Binding a mixed nonpolar and charged surface on an ABM domain-containing protein

The site on this ABM domain-containing protein asks a binder to cover nonpolar side chains on helices and strands while accommodating the charged and polar groups among them. Burying the former is generally favorable, whereas taking water from the latter is costly unless a new partner replaces it. Here a 65-residue minibinder is varied in steps, each made from and compared with the best design so far. All structures and outcomes are computed from models of the interface, and none is measured.

Target sequence: MTLKLIAEDFIQPEHLNAVLPLYQELVEKTRSESGCIAYDLYHDHKQKGHFVFIEEWMSREALDLHVQSEHFQRLVPLIDQYQIQAGRFTHLHRFEVLLSNKE

Starting binder sequence: MLPERYVYVTKFKKPNFVRYLVYVFDTPDFNSEPIDFQLYKTEEEVKEFLKKQKHPLKIYFKEVN

In silico complex, binder last:
């Protein structure tokens, strides 16, 4: 049973050059986690500094391990220093597939 | 009266790192799919989340170092 979520960050636009390498490492190392199904980062081109992660994890245990990972515990606090407001989590597992491309 | 919900809070604590991962279930079976989950930096945020819940709650807490 997978967990799907959207995580948002709101980063000071003047510090994007400092944050982008941190995001790059976070994405690379997170995608290497055995429990990570998807970890995709998007930048809102209409709002500088608004970032969206689209994530899927194999299980609750996989998400727990992600939060415990060296890269999360090192990189996320460094990125957080540049936040203009608190981030948001939106979980998607309350929603079922309404329309499917199968058959 | 609304049915009971079950909240499982894991505190992850290391030097210079604290996070609270909160799972909400509509059944006492914690192997089931949670109906909500949130990640917080502070205990105050967790308390605020719990206060906003309209259902009666049973709360379970675990700390991981």
């Amino acid at each position: 049973m997978t967990l799907k979520l959207i995580a948002e960050d709101f980063i000071q636009p003047e510090h994007l050059n400092a944050v982008l390498p941190l995001y790059q490492e976070l994405v690379e190392k997170t995608r290497s986690e055995s429990g990570c199904i998807a970890y995709d980062l998007y930048h809102d081109h209409k709002q500088k500094g608004h970032f969206v992660f689209i994530e899927e994890w194999m299980s609750r245990e996989a998400l727990d391990l992600h939060v415990q990972s060296e890269h999360f515990q090192r990189l996320v606090p460094l990125i957080d220093q540049y936040q203009i407001q608190a981030g948001r989590f939106t979980h998607l597992h309350r929603f079922e597939v309404l329309l499917s491309n199968k058959e | 009266m609304l049915p009971e919900r079950y909240v499982y809070v894991t505190k992850f604590k290391k030097p210079n790192f604290v996070r609270y991962l909160v799972y909400v279930f509509d059944t006492p079976d914690f192997n089931s799919e949670p109906i909500d989950f949130q990640l917080y930096k502070t205990e105050e945020e967790v308390k605020e989340f719990l206060k906003k819940q309209k259902h009666p709650l049973k709360i379970y807490f675990k700390e991981v170092n």

The binder faces the site with three strands and their neighboring loops. The target's helices present nonpolar L63, V67 and F72 alongside charged R60, D64 and D80, while its strands contribute L3, L5, F89 and H91.

1. Y23D, in the binder's second strand, is predicted to be severely damaging. The tyrosine lies against target R60 and L63 and hydrogen bonds to D64 and the backbone of R60. With aspartate, the binder cannot be placed reliably. The short acid probably cannot span these contacts and may be repelled by target D64.

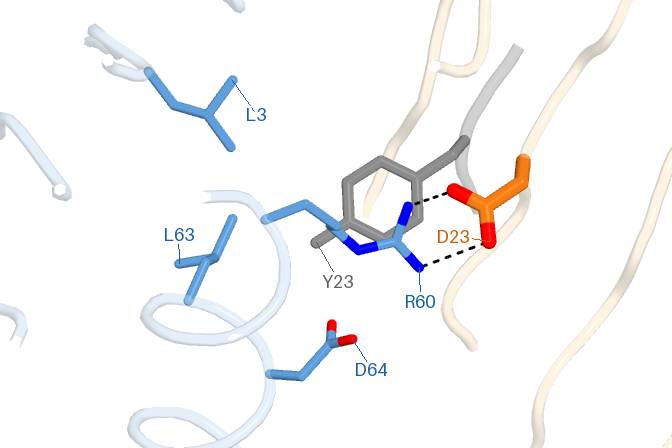
Y23D beside target R60, L63 and D64, with the old side chain gray, the new one orange and target residues blue. In every panel, a dashed line is a polar contact in that particular model; the text goes by what most predictions agree on, which may be fewer bonds.

2. Y8L, in the first strand, is superior by the score and is carried forward. The tyrosine has no consistent contact with the target, and leucine only grazes target R60. So marginal a contact does not readily explain the gain.

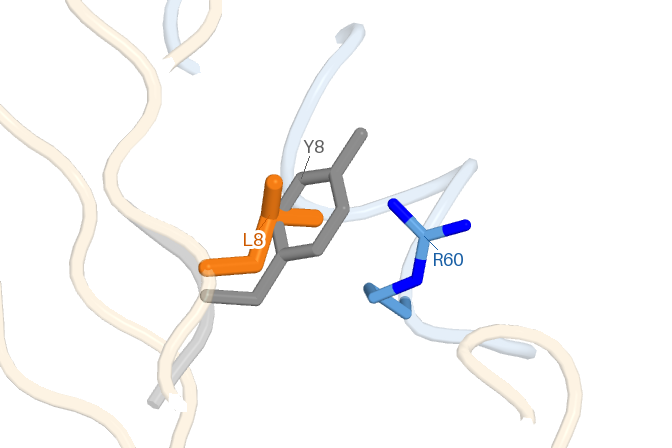
The Y8L swap with target R60.

3. The loop swap K41H is predicted to be tolerated, with no clear change, and lysine stays. Lysine forms a salt bridge with target D80 and a hydrogen bond with Q83, whereas histidine rests on target G87 and bonds to its backbone. Binder P34 also loses a backbone hydrogen bond to target H93. The new contacts may roughly offset the lost ones.

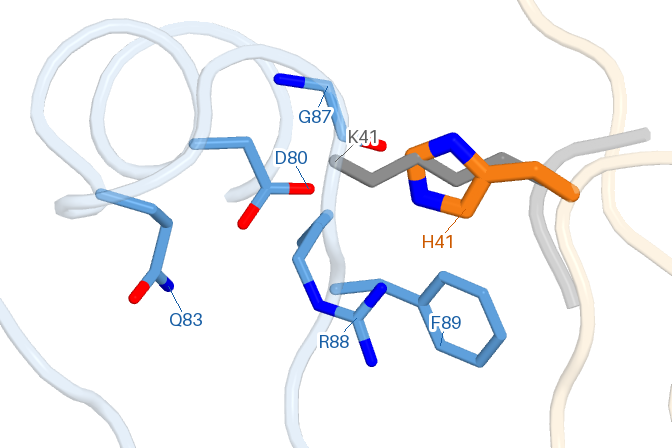
K41H among target D80, Q83 and G87.

4. Together, R19L in the second strand and D36T in the third have a strongly negative predicted effect. Binder R19 forms a salt bridge with target D80, and binder D36 touches and hydrogen bonds to target H91. Without them, no dependable binding arrangement emerges, although this step cannot divide the blame between the swaps.

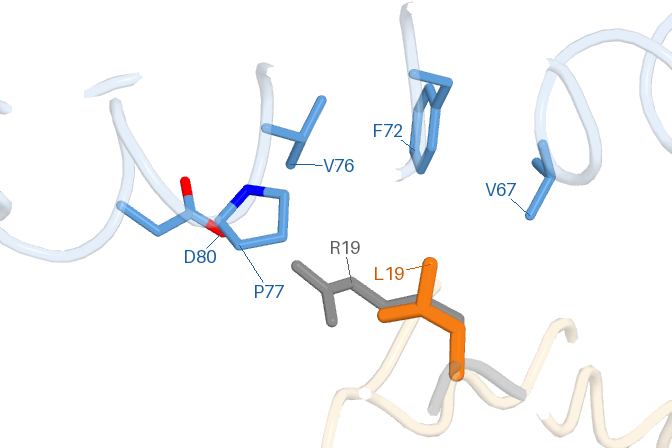
R19L near target F72, V76 and D80.

5. P34Y, in a binder loop, is far inferior by the score. Proline sits against target L3, and its backbone hydrogen bonds to target H93; the tyrosine variant has no well-defined position on the target. Proline may hold the loop in a useful shape, or the aromatic ring may simply be too large.

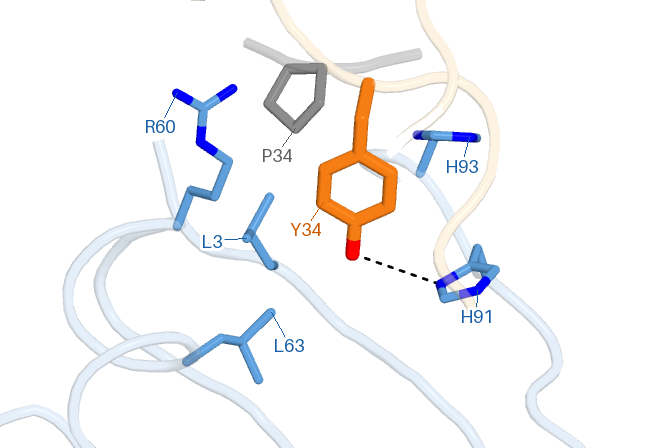
P34Y with target L3, H91 and H93.

6. Y23D, now in the design carrying L8, is again predicted to be highly damaging. The swap removes the ring that lies along target R60 and the hydrogen bonds to its backbone and to D64, leaving the binder's placement uncertain. Leucine at binder position 8 evidently does not compensate.

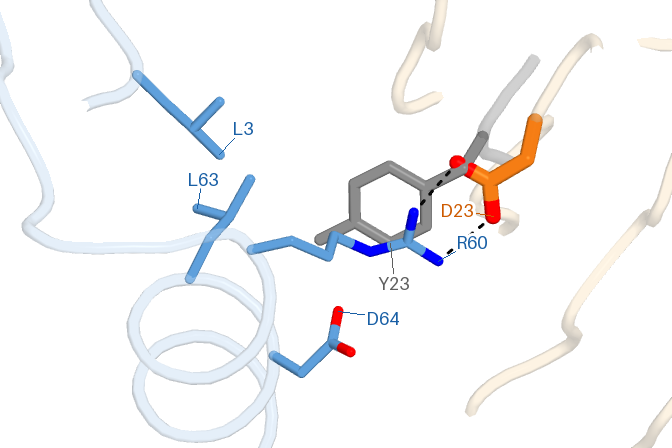
Y23D with target L3, R60, L63 and D64.

7. The predicted effect of R19K is strongly negative. Arginine pairs with target D80, and although lysine keeps the positive charge, the variant yields no trustworthy model of the complex. Charge alone therefore seems insufficient: the pairing may need arginine's longer reach or its flat guanidinium group, which can engage both oxygens of a carboxylate.

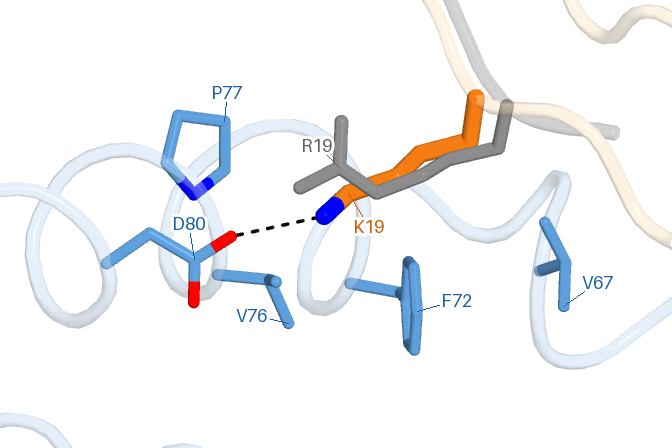
R19K beside target F72, P77 and D80.

8. Y23E is far inferior by the score. Glutamate reaches farther than aspartate, yet the binder again lacks a reliable placement. Extra length apparently cannot replace the tyrosine's packing against target R60 or its hydrogen bonds, and a carboxylate has no hydrogen to donate to target D64.

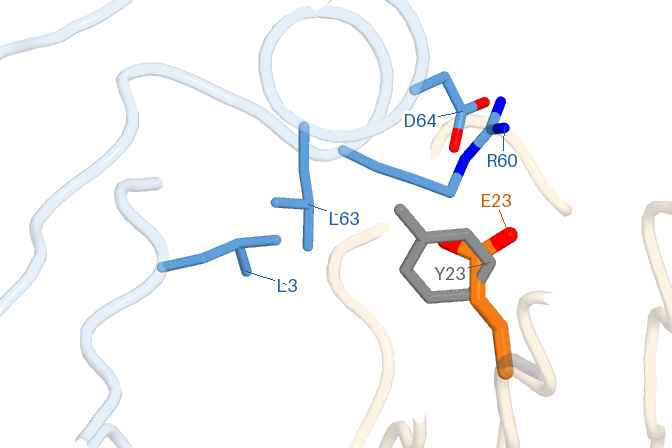
Y23E, overlaid on the earlier design's pose, with target R60, L63 and D64.

9. D36L is predicted to be tolerated but brings no advantage, so it is not kept. Leucine maintains the aspartate's contact with target H91 while giving up the hydrogen bond, and binder L8 settles against target R60. That bond seems dispensable, which points toward R19L as the likelier source of damage in step 4.

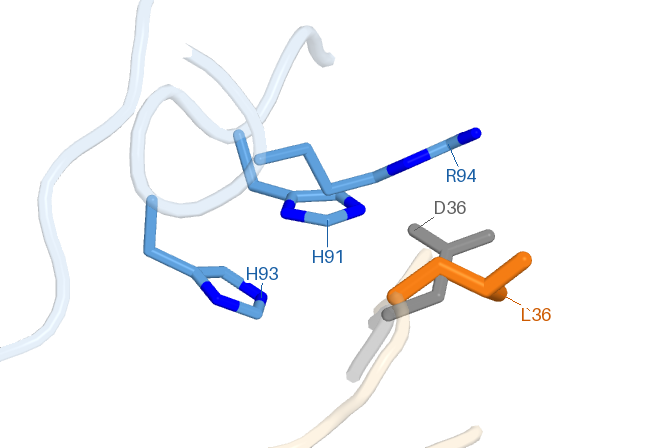
D36L next to target H91, H93 and R94.

10. F12Y, in the first strand, has a negative predicted effect. Phenylalanine covers target D64, V67 and Q68, whereas tyrosine keeps V67 and Q68 but leaves D64. The binder's V64 also loses contact with target Q68. The added hydroxyl may shift the ring or be costly to bury against this helix.

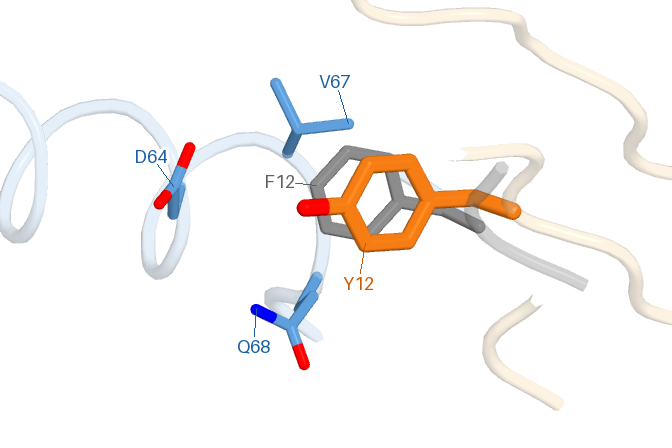
F12Y against target D64, V67 and Q68.

11. The loop swap E33I is predicted to be advantageous and joins the best design so far. Both side chains contact target M1 and H93, but a branched hydrocarbon plausibly suits the methionine better than a charged group does. Elsewhere, binder F25 comes to rest on target R60 and binder P34 loses its backbone bond to H93, so a loop adjustment may also contribute.

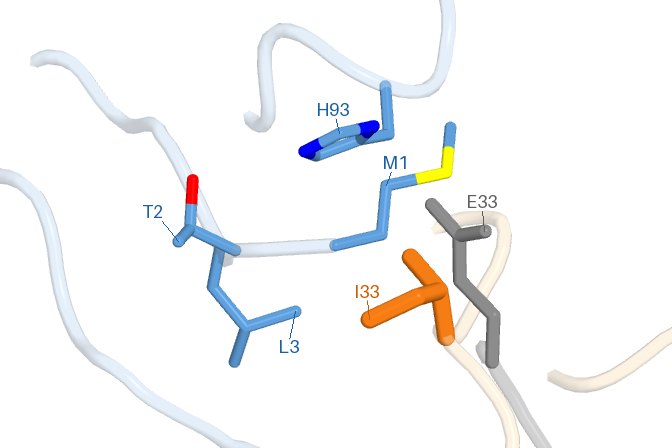
E33I with target M1, T2, L3 and H93.

12. R19L, made alone, is far inferior by the score. Leucine trades the salt bridge to target D80 for nonpolar contact with target F72, while binder F17 and L39 both lose F72 and binder V64 loses target Q68. Taken with the lysine result, this suggests that arginine's pairing helps position the surrounding interface.

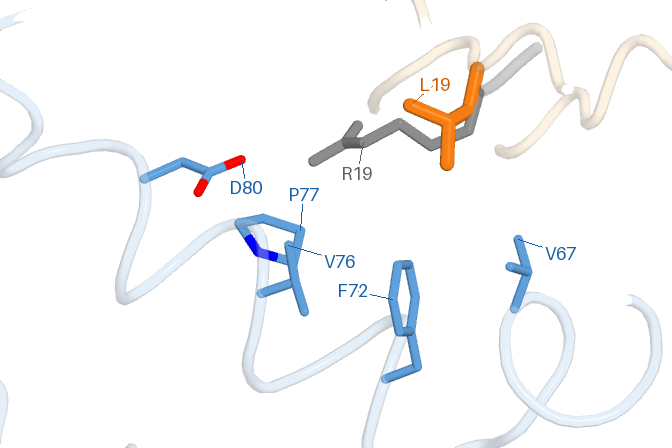
R19L among target V67, F72 and D80.

13. Combining F12T with F17Y, in the second strand, is predicted to be very damaging. Where F12 covers target D64, V67 and Q68, threonine only brushes V67 and Q73. Tyrosine at 17 retains target F72, Q73 and P77 but loses V67, and new packing of binder Y23 on target D64 does not compensate. Poorer coverage of V67 is a plausible cause, though neither swap is isolated.

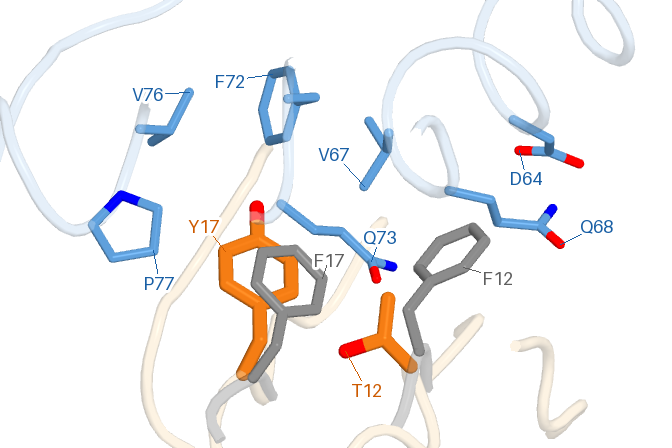
F12T and F17Y with target D64, V67, Q68, F72 and Q73.

14. F37I, in the third strand, has a positive predicted effect and is retained. Phenylalanine contacts target L5, L63 and H91; isoleucine keeps L63 and H91 and exchanges L5 for F89. The smaller, branched side chain may fit this largely nonpolar patch better, and it generally favors strand geometry. The gain comes despite binder F25 easing away from target R60.

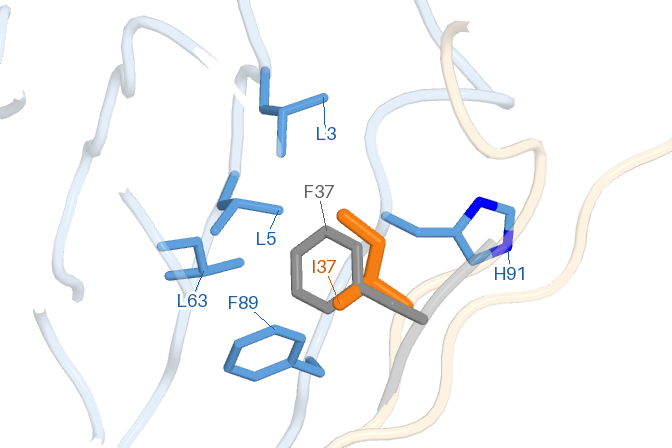
F37I amid target L3, L5, L63, F89 and H91.

15. Y23M is predicted to be severely damaging. Methionine still lies against target R60 but loses L63 and the hydrogen bonds to D64 and the R60 backbone. Binder L8 and L21 lose their packing on R60 and D64, respectively, and a new salt bridge from binder K62 to D64 is no remedy. Since an uncharged replacement also fares badly, repulsion is unlikely to be the whole explanation for the acidic variants.

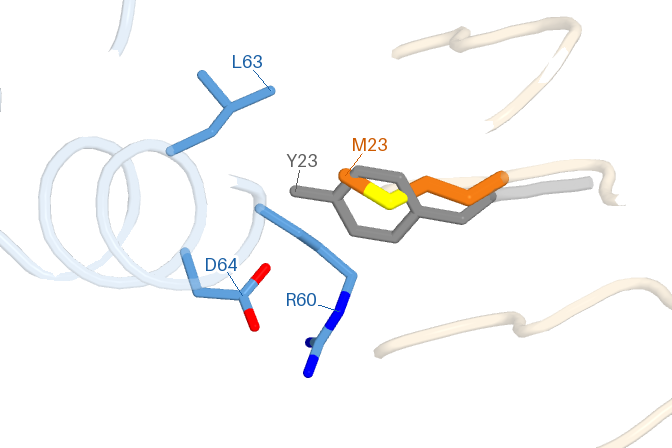
Y23M beside target R60, L63 and D64.

16. The pair F17L and Y23T is far inferior by the score. Leucine keeps target F72, Q73 and P77 and exchanges V67 for V76. Threonine touches target R60 but lacks the tyrosine's hydrogen bonds and L63 contact. Binder L8 and L21 lose the same packing as in step 15, despite new contacts from binder K14, I37 and Q38. The resemblance implicates Y23T, but the effect of F17L remains unresolved.

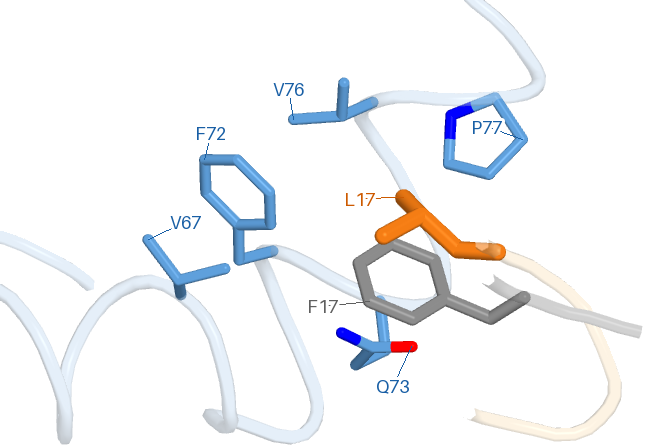
F17L with target V67, F72, Q73, V76 and P77.

17. L8Y with D36F has a negative predicted effect. Binder L8 now packs against target R60 and binder D36 against target H91, whereas each aromatic replacement only skims its partner. The result agrees with the preference for leucine in step 2, although D36F may share responsibility.

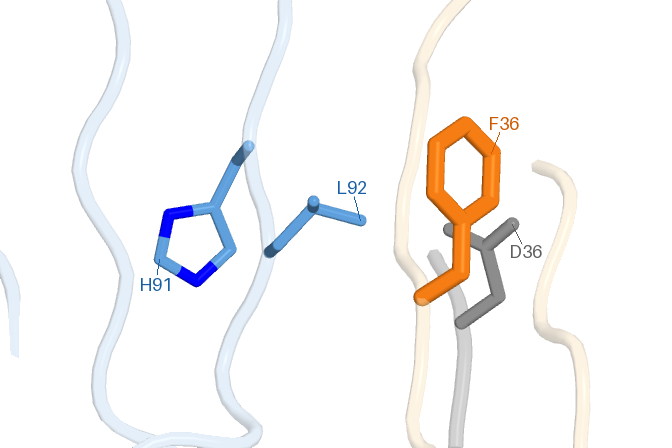
D36F near target H91 and L92.

18. F25D in the second strand and F30R in the following loop are together predicted to be advantageous, and both are kept. F25 scarcely reaches target R60, while aspartate forms a salt bridge with it. Position 30 keeps its backbone hydrogen bond to R60, although arginine brings a like charge close. Binder S32 and P34 also engage R60, and binder I37 reaches target L3, while binder L8, Y23 and K41 lose some packing. The salt bridge is an appealing explanation, but neither swap is tested alone.

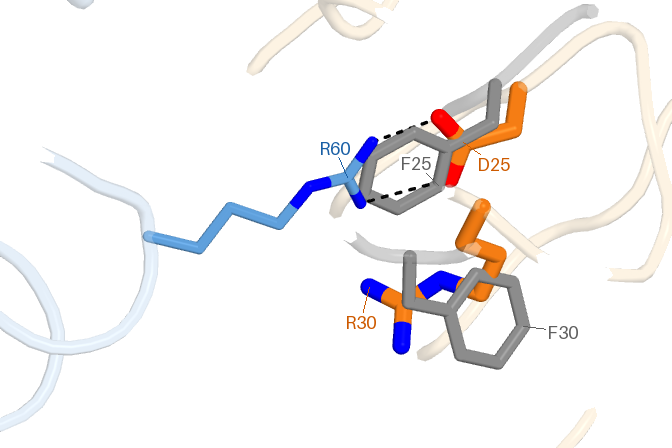
F25D and F30R around target R60.

19. I37W is far inferior by the score. Isoleucine contacts target L3, L5, L63, F89 and H91; tryptophan keeps all but L3 and adds a hydrogen bond to H91. However, binder L21 loses its packing on L63 and binder P34 its packing on H91, suggesting that the bulky indole displaces its neighbors.

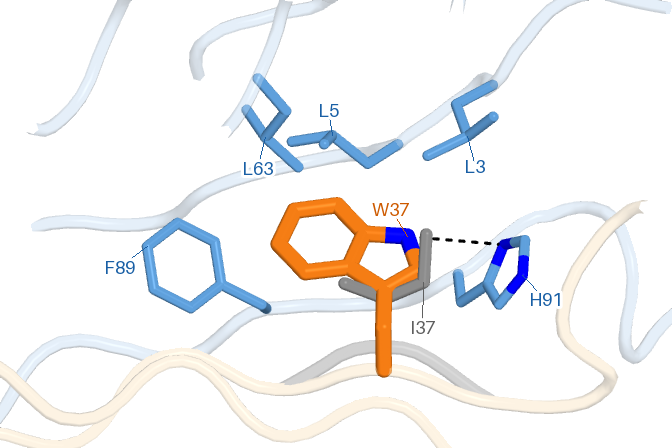
I37W among target L3, L5, L63, F89 and H91.

The best design overall is that of step 18, which carries Y8L, F25D, F30R, E33I and F37I. It is far superior to the start by the score, and its interface is predicted with confidence.

Final binder sequence: MLPERYVLVTKFKKPNFVRYLVYVDDTPDRNSIPIDIQLYKTEEEVKEFLKKQKHPLKIYFKEVN

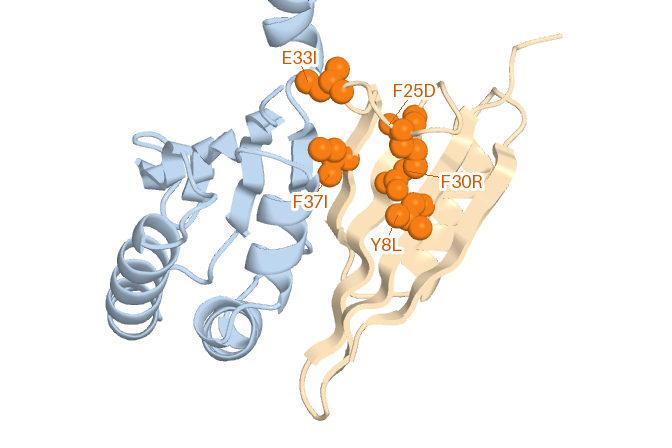
The whole final complex, with the target pale blue, the binder pale orange and side chains that differ from the start as orange spheres.

The predictions favor a binder that meets this target's charged groups with precisely shaped partners. Tyrosine at binder position 23 combines packing on target R60 with hydrogen bonds to its backbone and to D64, and arginine at 19 pairs with target D80. Every replacement tried at either position is strongly disfavored. Aspartate at 25, which pairs with target R60, is favored in combination with arginine at 30.

Elsewhere, the predictions favor nonpolar side chains of fitting size: phenylalanines at 12 and 17 around target V67, isoleucine at 37 against target L3, L5, L63 and F89, isoleucine at 33 beside target M1, proline at 34 and leucine at 8. Binder positions 36 and 41 appear more permissive, accepting leucine and histidine, respectively. The changes to avoid are lysine or leucine at 19, loss of the phenol ring at 23, an added hydroxyl at 12, and large aromatic side chains at 34 or 37.